The starting design was a nanobody of 115 residues directed at dynein light chain roadblock from Scleractinia, or possibly one domain of that protein.

Target: MAERATGEVKDVLKRIEDHENVVGVIIVDKDGQAIHSTLDAMETSYYIQHCSTLTAIARSTIRETDPTDDIQFFRIRTKKFEIMLAPERDYLLIVLQNIKTAGKFP

Starting nanobody: QVQLVESGGGLVQAGGSLRLSCAASGFTSIINYMAWYRQAPGKEREWVAAIILSTGSTKYADSVKGRFTISRDNAKNTVYLQMNSLKPEDTAVYYCYVLGISDYWGQGTQVTVSA

Backbone model:
């Protein structure tokens, strides 16, 4: 299971990482440790710390509204970039993306 | 490593009270949602009560409203379930639950309410 899931995750990660706007991908395990990251150690630790907290709060907000519901993913768009957060059963996927501004309006 | 430890279960007569405790440790993220679920023999696990730790907001399943109270020790990642006016229908294994980057469950504590 874990070895097969790791292989499938690597294939999905390659497709995500090859997308032109993606500048970072982190996968975090249940204990809060990076099992994959395209960023340096300092940036990885920074995003794990803050994105884990954001995810826990976002999930609790939905559960407060409806105890039978849960978040599948959410996006935070800033003036400079976008963070996508997808909690899974065994991990959290964090994807950082640039905002395209050349030739397009925001 | 993440741990949830329940305590306080036992045998009690109908109309009696019990207080369950759940201590959470080993989490690297903030804990903002803690809850109690229960599972009676032959039934699906059901949600009982929840607390949002940042606001103190609480919610209860209809079957326990007015009888059960969830609360937190402000100094610790510990929540309690005060169960009053217990009925035989409350007999179940009670599980502590934390919502974080994943779903975290305790091992459960048995509550048995005799007629």
């Amino acid at each position: 299971m874990a070895e097969r899931a790791t292989g499938e995750v690597k294939d999905v990660l390659k497709r995500i990482e090859d997308h032109e706007n993606v500048v970072g991908v982190i996968i975090v395990d249940k204990d809060g440790q990076a099992i994959h990251s395209t960023l340096d150690a300092m940036e990885t630790s920074y995003y794990i710390q803050h994105c884990s907290t954001l995810t826990a709060i976002a999930r609790s907000t939905i559960r407060e509204t409806d105890p039978t519901d849960d978040i599948q993913f959410f996006r935070i768009r800033t003036k400079k970039f976008e963070i996508m957060l997808a909690p899974e059963r065994d991990y959290l996927l964090i994807v950082l993306q640039n905002i395209k501004t050349a030739g397009k309006f925001p | 490593q993440v741990q949830l430890v329940e305590s306080g279960g036992g045998l009690v007569q109908a109309g009696g009270s019990l207080r369950l405790s759940c201590a959470a440790s080993g989490f690297t993220s903030i804990i903002n949602y803690m809850a109690w679920y229960r599972q009676a023999p032959g039934k699906e696990r059901e949600w009982v009560a929840a607390i949002i730790l940042s606001t103190g907001s609480t919610k209860y399943a209809d079957s326990v409203k007015g009888r059960f109270t969830i609360s937190r020790d402000n100094a610790k990642n510990t929540v309690y379930l005060q169960m009053n006016s217990l009925k035989p229908e409350d007999t179940a294994v009670y599980y502590c639950y934390v919502l974080g980057i994943s779903d975290y469950w305790g091992q459960g504590t048995q509550v048995t309410v005799s007629a």

Structures and binding changes alike were computed, and none was checked by measurement. Numbering is sequential along each chain, not by an antibody scheme.

CDR1 lay along the target helix spanning S52 to S60, and CDR2 met E64 at its end. CDR3 gathered around the target's R59 and R63 and reached its K30 and R89 loops. Each round was compared with the baseline, the best design up to then.

## Round 1: S57R

The CDR2 substitution S57R probably made a better binder, according to the prediction. Serine had hydrogen-bonded to the target's E64, whereas arginine formed a salt bridge with it. Adding charge attraction at this carboxylate likely explained the gain, and R57 entered the baseline.

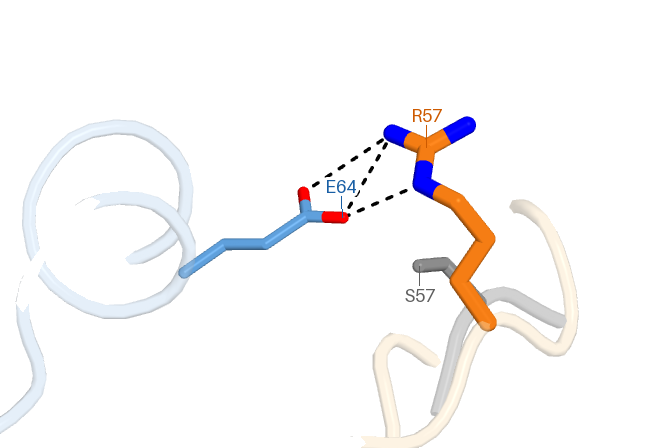
S57R beside the target's E64, with the old side chain gray, the new one orange and target residues blue, as in the other close-ups. Here and below, any dashes link polar atoms that lie close in one sampled model; the text follows the consensus of the predictions, so the two can differ.

## Round 2: Y33Q

Set against the baseline, the Y33Q variant was predicted to bind more weakly. In CDR1, tyrosine had rested against the target's S60 and R63, while glutamine could not be placed reliably. Losing a broad, largely nonpolar surface may have been the cost. Y33 stayed.

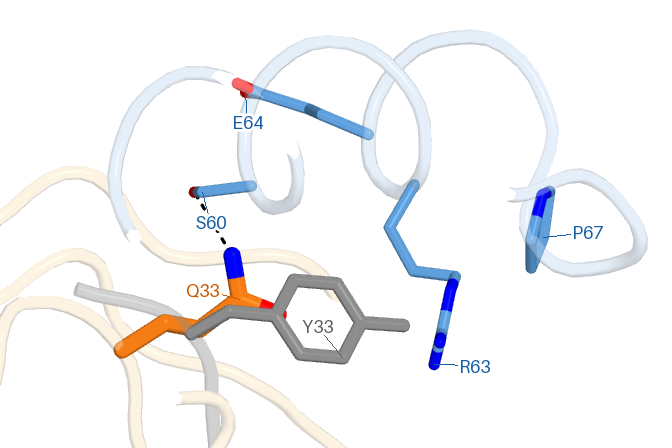
Y33Q with the target's S60, R63, E64 and P67.

## Round 3: S54I

Predicted affinity was about the same after S54I. Neither side chain at this CDR2 position made steady contact with the target. Elsewhere, a salt bridge from binder D103 to target R63 disappeared without evident cost. The substitution was not adopted.

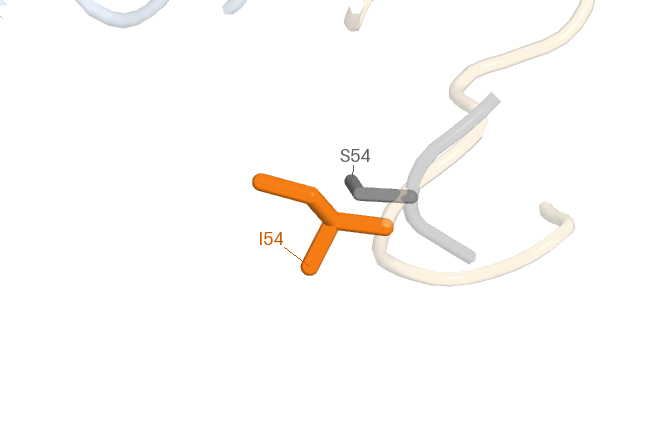
S54I, with no target residue near enough to draw.

## Round 4: T28P and S54I

Together, T28P and S54I gave a better predicted binder. In CDR1, threonine had only grazed the target's D31 and G32, but proline settled against them. I54 now met the target's I57. Binder I30 gained a backbone hydrogen bond to target T53, and binder I101 reached target T55. Binder W47, K59 and D103 lost contacts with target P67, E64 and R63, respectively.

Since S54I alone had been neutral, proline was probably needed, perhaps to stiffen CDR1, though the two may have cooperated. Both were carried forward.

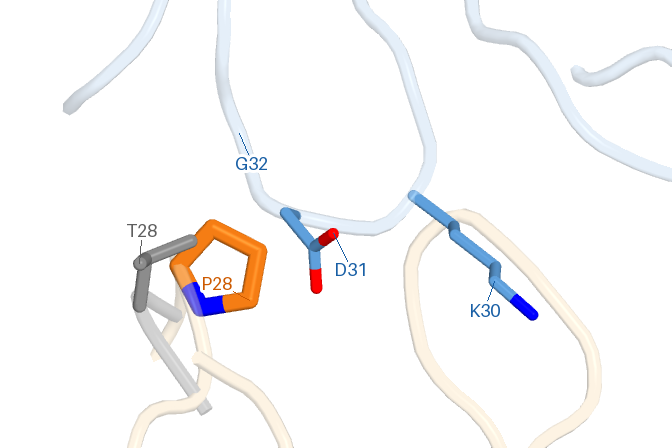
T28P with the target's K30, D31 and G32.

## Round 5: S29G

Compared with that baseline, the S29G variant was expected to bind more tightly. Serine had pressed against the target's S52 and T53, whereas glycine only brushed them and Q49. Less contact hardly explained a gain, but removing the side chain may have relieved crowding or let CDR1 bend more comfortably. G29 was kept.

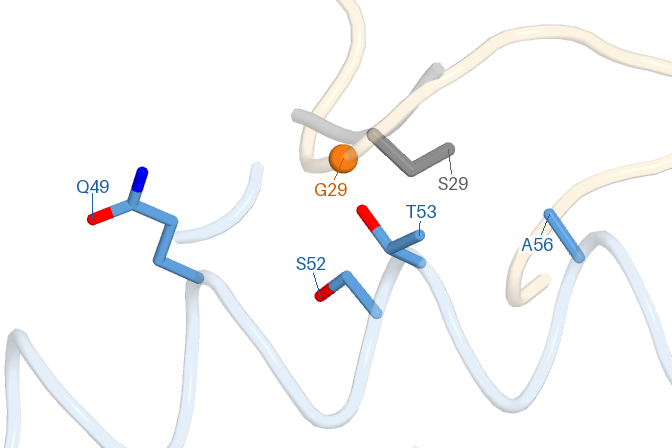
S29G with the target's Q49, S52, T53 and A56.

## Round 6: P28T

Computed affinity decreased with the reversion P28T. Threonine left the target's D31 and G32 for I48, Q49 and S52, and binder S102 lost contact with target K30. This isolated proline's contribution and suggested that it held CDR1 against the target loop. P28 remained.

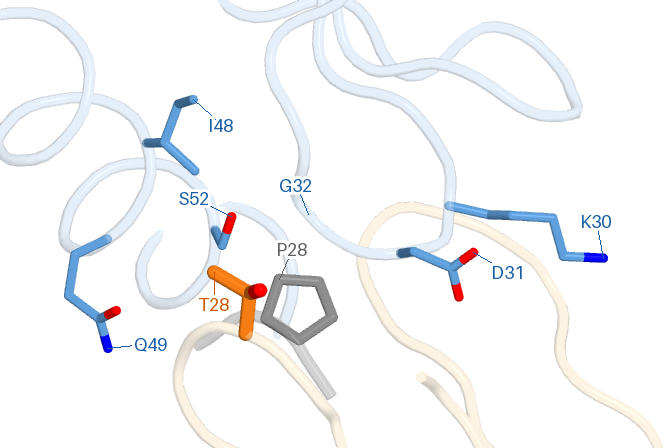
P28T with the target's K30, D31, G32, I48, Q49 and S52.

## Round 7: Y33L

Y33L was modelled as a roughly neutral change. Tyrosine had leaned on the target's R63, and leucine covered both R63 and S60, while binder I101 picked up target K30. Taken with glutamine's result, this suggested that nonpolar bulk mattered more than an aromatic ring. The baseline retained Y33.

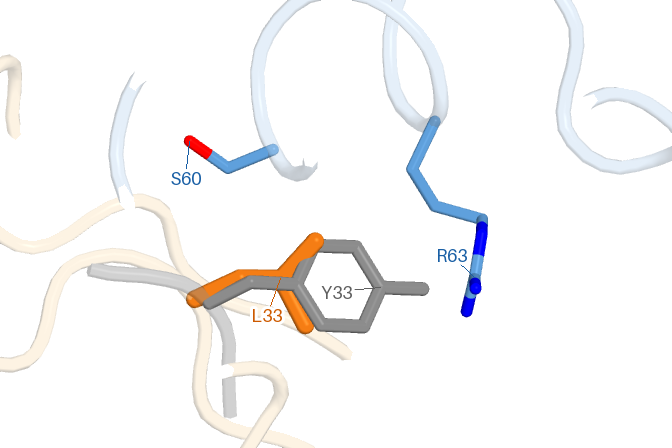
Y33L with the target's S60 and R63.

## Round 8: P28V and Y97L

The variant combining P28V and Y97L bound more weakly than the baseline in the prediction. Valine touched the target's G32 but no longer D31. In CDR3, leucine could not reproduce tyrosine's hydrogen bond to target R63. Binder V2 also lost its backbone hydrogen bond to target D31, among other shifts, although binder D103 regained its salt bridge with R63. The substitutions' effects could not be separated, and both were dropped.

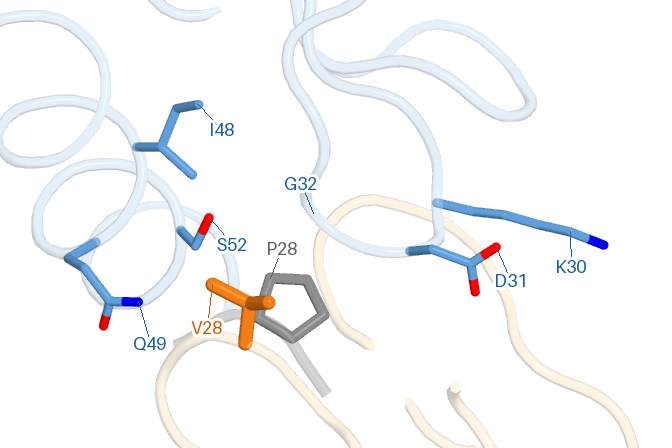
P28V with the target's K30, D31, G32, I48, Q49 and S52.

## Round 9: L99I

Expected affinity fell after L99I in CDR3. Both isomers lay against the target's R59 and R63, and contact with target K30 passed from binder S102 to I101. These contacts did not clearly explain the loss, though branching nearer the backbone may have fitted less well. L99 stayed.

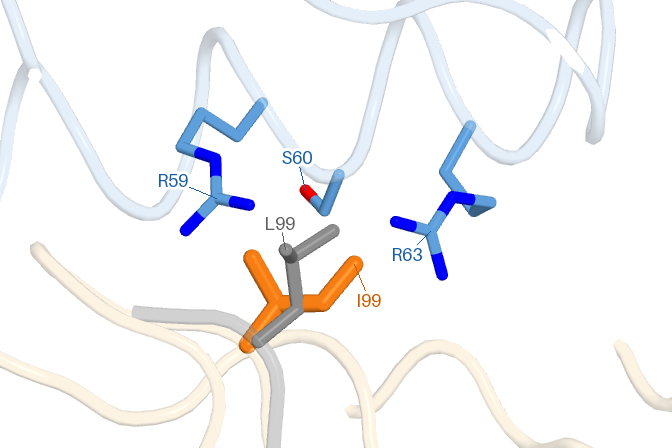
L99I with the target's R59, S60 and R63.

## Round 10: D103W

D103W, also in CDR3, yielded a poorer predicted binder. Aspartate had formed a salt bridge with the target's R59, while tryptophan merely skimmed K30, R59, R63, D70 and R89. A backbone hydrogen bond to R59 moved from binder S102 to I101. Bulk apparently could not replace charge pairing on this basic patch, and D103 was retained.

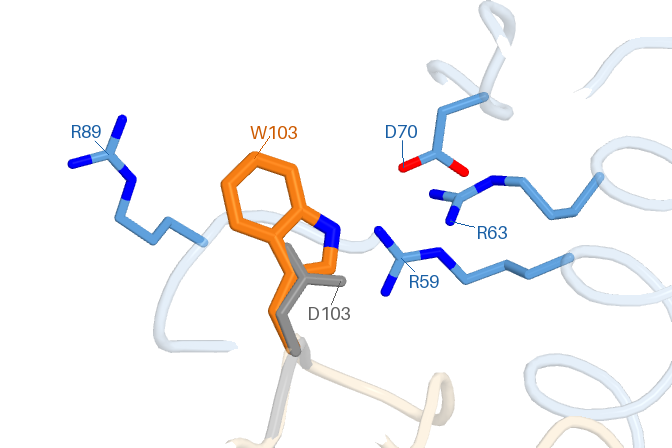
D103W with the target's R59, R63, D70 and R89.

## Round 11: G26P

Relative to the baseline, G26P was computed to weaken binding. Glycine, at the start of CDR1, had lightly touched the target's D31, while proline made no lasting contact. Binder I30 lost its hydrogen bond to target T53, and binder I101 left target T55, as binder W47 and K59 recovered their earlier contacts. Proline may have forced an unsuitable backbone shape here, shifting the pose. G26 remained.

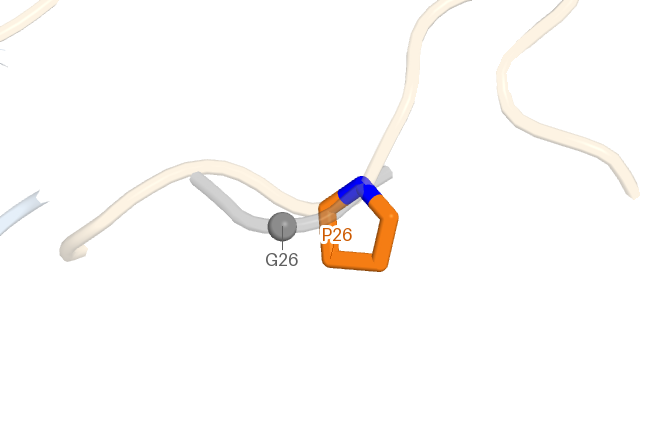
G26P, with no target residue near enough to draw.

## Round 12: L99K

Predicted affinity dropped sharply with L99K. Leucine had nestled against the target's R59 and R63, but lysine had no dependable placement. A positive charge beside these arginines was probably repelled, on top of losing leucine's fit. The substitution was discarded.

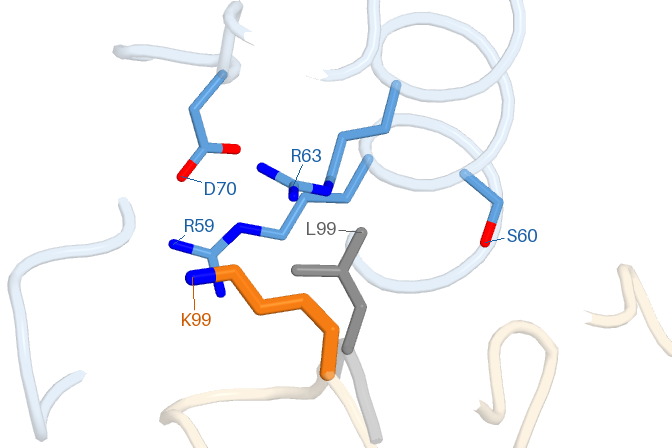
L99K with the target's R59, S60, R63 and D70.

## Round 13: N32E

N32E in CDR1 made a much worse binder in the model. Glutamate still touched the target's S60 but lost asparagine's hydrogen bond to it, and binder I54 came away from target I57. A longer, charged side chain with no partner likely suited this neutral stretch of helix poorly. N32 stayed.

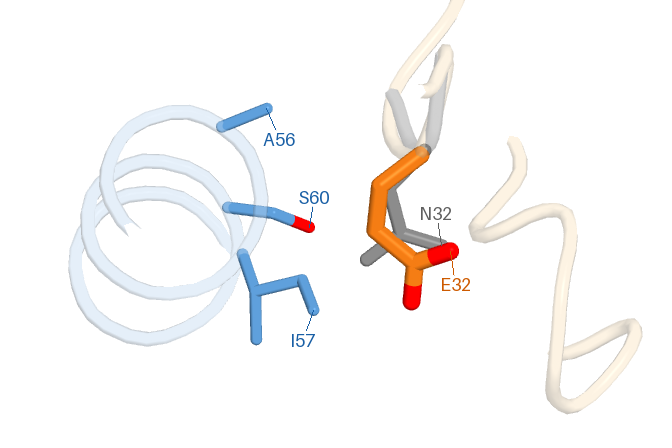
N32E with the target's A56, I57 and S60.

## Round 14: Y97Q

Against the baseline, the Y97Q variant was expected to bind far more weakly. Tyrosine's hydrogen bond to the target's R63 gave way to a glancing contact. Binder I101 traded target T55 for Y91, and binder S102 lost target K30. Glutamine can hydrogen-bond but, like leucine, probably lacked tyrosine's reach and rigidity. Y97 was kept.

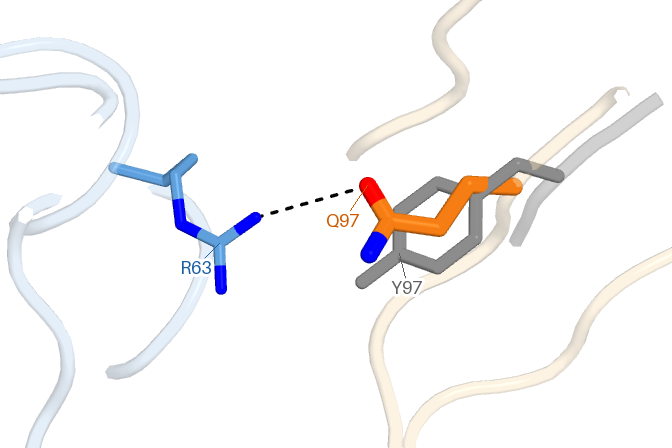
Y97Q with the target's R63.

## Round 15: G29A

Modelled affinity declined following G29A. Alanine pressed on the target's S52, which glycine had only brushed. Among other shifts, binder I30, I54 and I101 lost their interactions with target T53, I57 and T55, respectively. As serine had also fared worse than glycine, even a small side chain seemed to hinder seating against the helix. G29 remained.

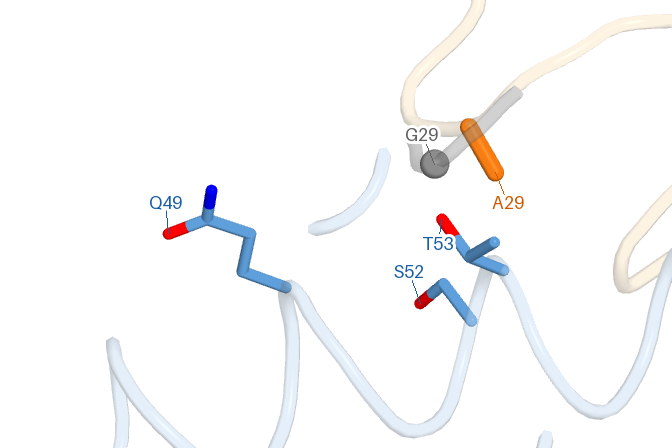
G29A with the target's Q49, S52 and T53.

## Round 16: Y104F

Y104F in CDR3 produced a far poorer predicted binder. Phenylalanine still lay against the target's K30, now joined by binder I101, but could not make tyrosine's hydrogen bond to the K30 backbone. With only the hydroxyl removed, that bond was the likeliest explanation. Y104 was retained.

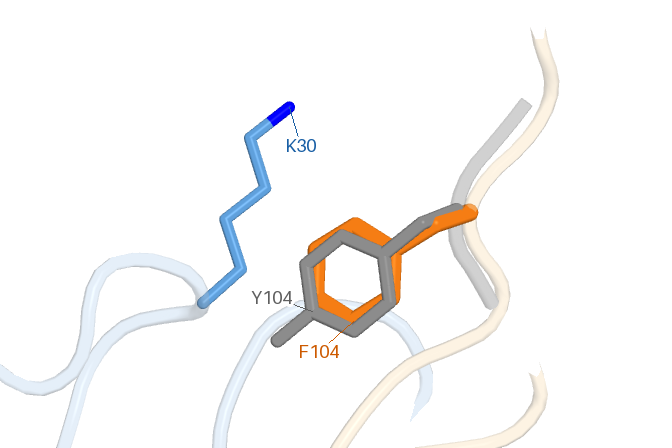
Y104F with the target's K30.

## The resulting design

The best design overall came from round 5 and carried T28P, S29G, S54I and S57R. Its interface was modelled with confidence, and its predicted binding was far better than the starting design's.

Final nanobody: QVQLVESGGGLVQAGGSLRLSCAASGFPGIINYMAWYRQAPGKEREWVAAIILITGRTKYADSVKGRFTISRDNAKNTVYLQMNSLKPEDTAVYYCYVLGISDYWGQGTQVTVSA

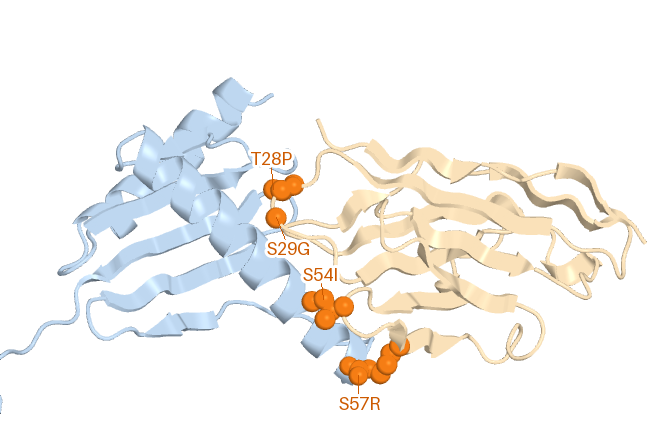
The final complex, with the target pale blue, the binder pale orange and side chains that differ from the start as orange spheres.

## What the predictions favor

The predictions favor building around the target's R59 and R63, with the binder's acidic D103 pairing with R59, Y97 hydrogen-bonding to R63, L99 against both, and tyrosine or leucine at 33. Binder G100 to S102 added backbone hydrogen bonds and nonpolar contact but were never varied. On either side, the target's E64 suits a positive partner at binder position 57, and its K30 backbone calls for the hydroxyl of binder Y104.

In CDR1, the predictions favor proline at 28 against the target's D31 and G32, glycine at 26 and 29, and a short neutral amide at 32 for the target's S60. Binder I30 and I54 both met the target's I57, though I54 showed no benefit alone. The changes to avoid are a positive charge or altered branching at 99, glutamate at 32, glutamine at 33, proline at 26, even a small side chain at 29, and removal of the polar groups at 97, 103 and 104.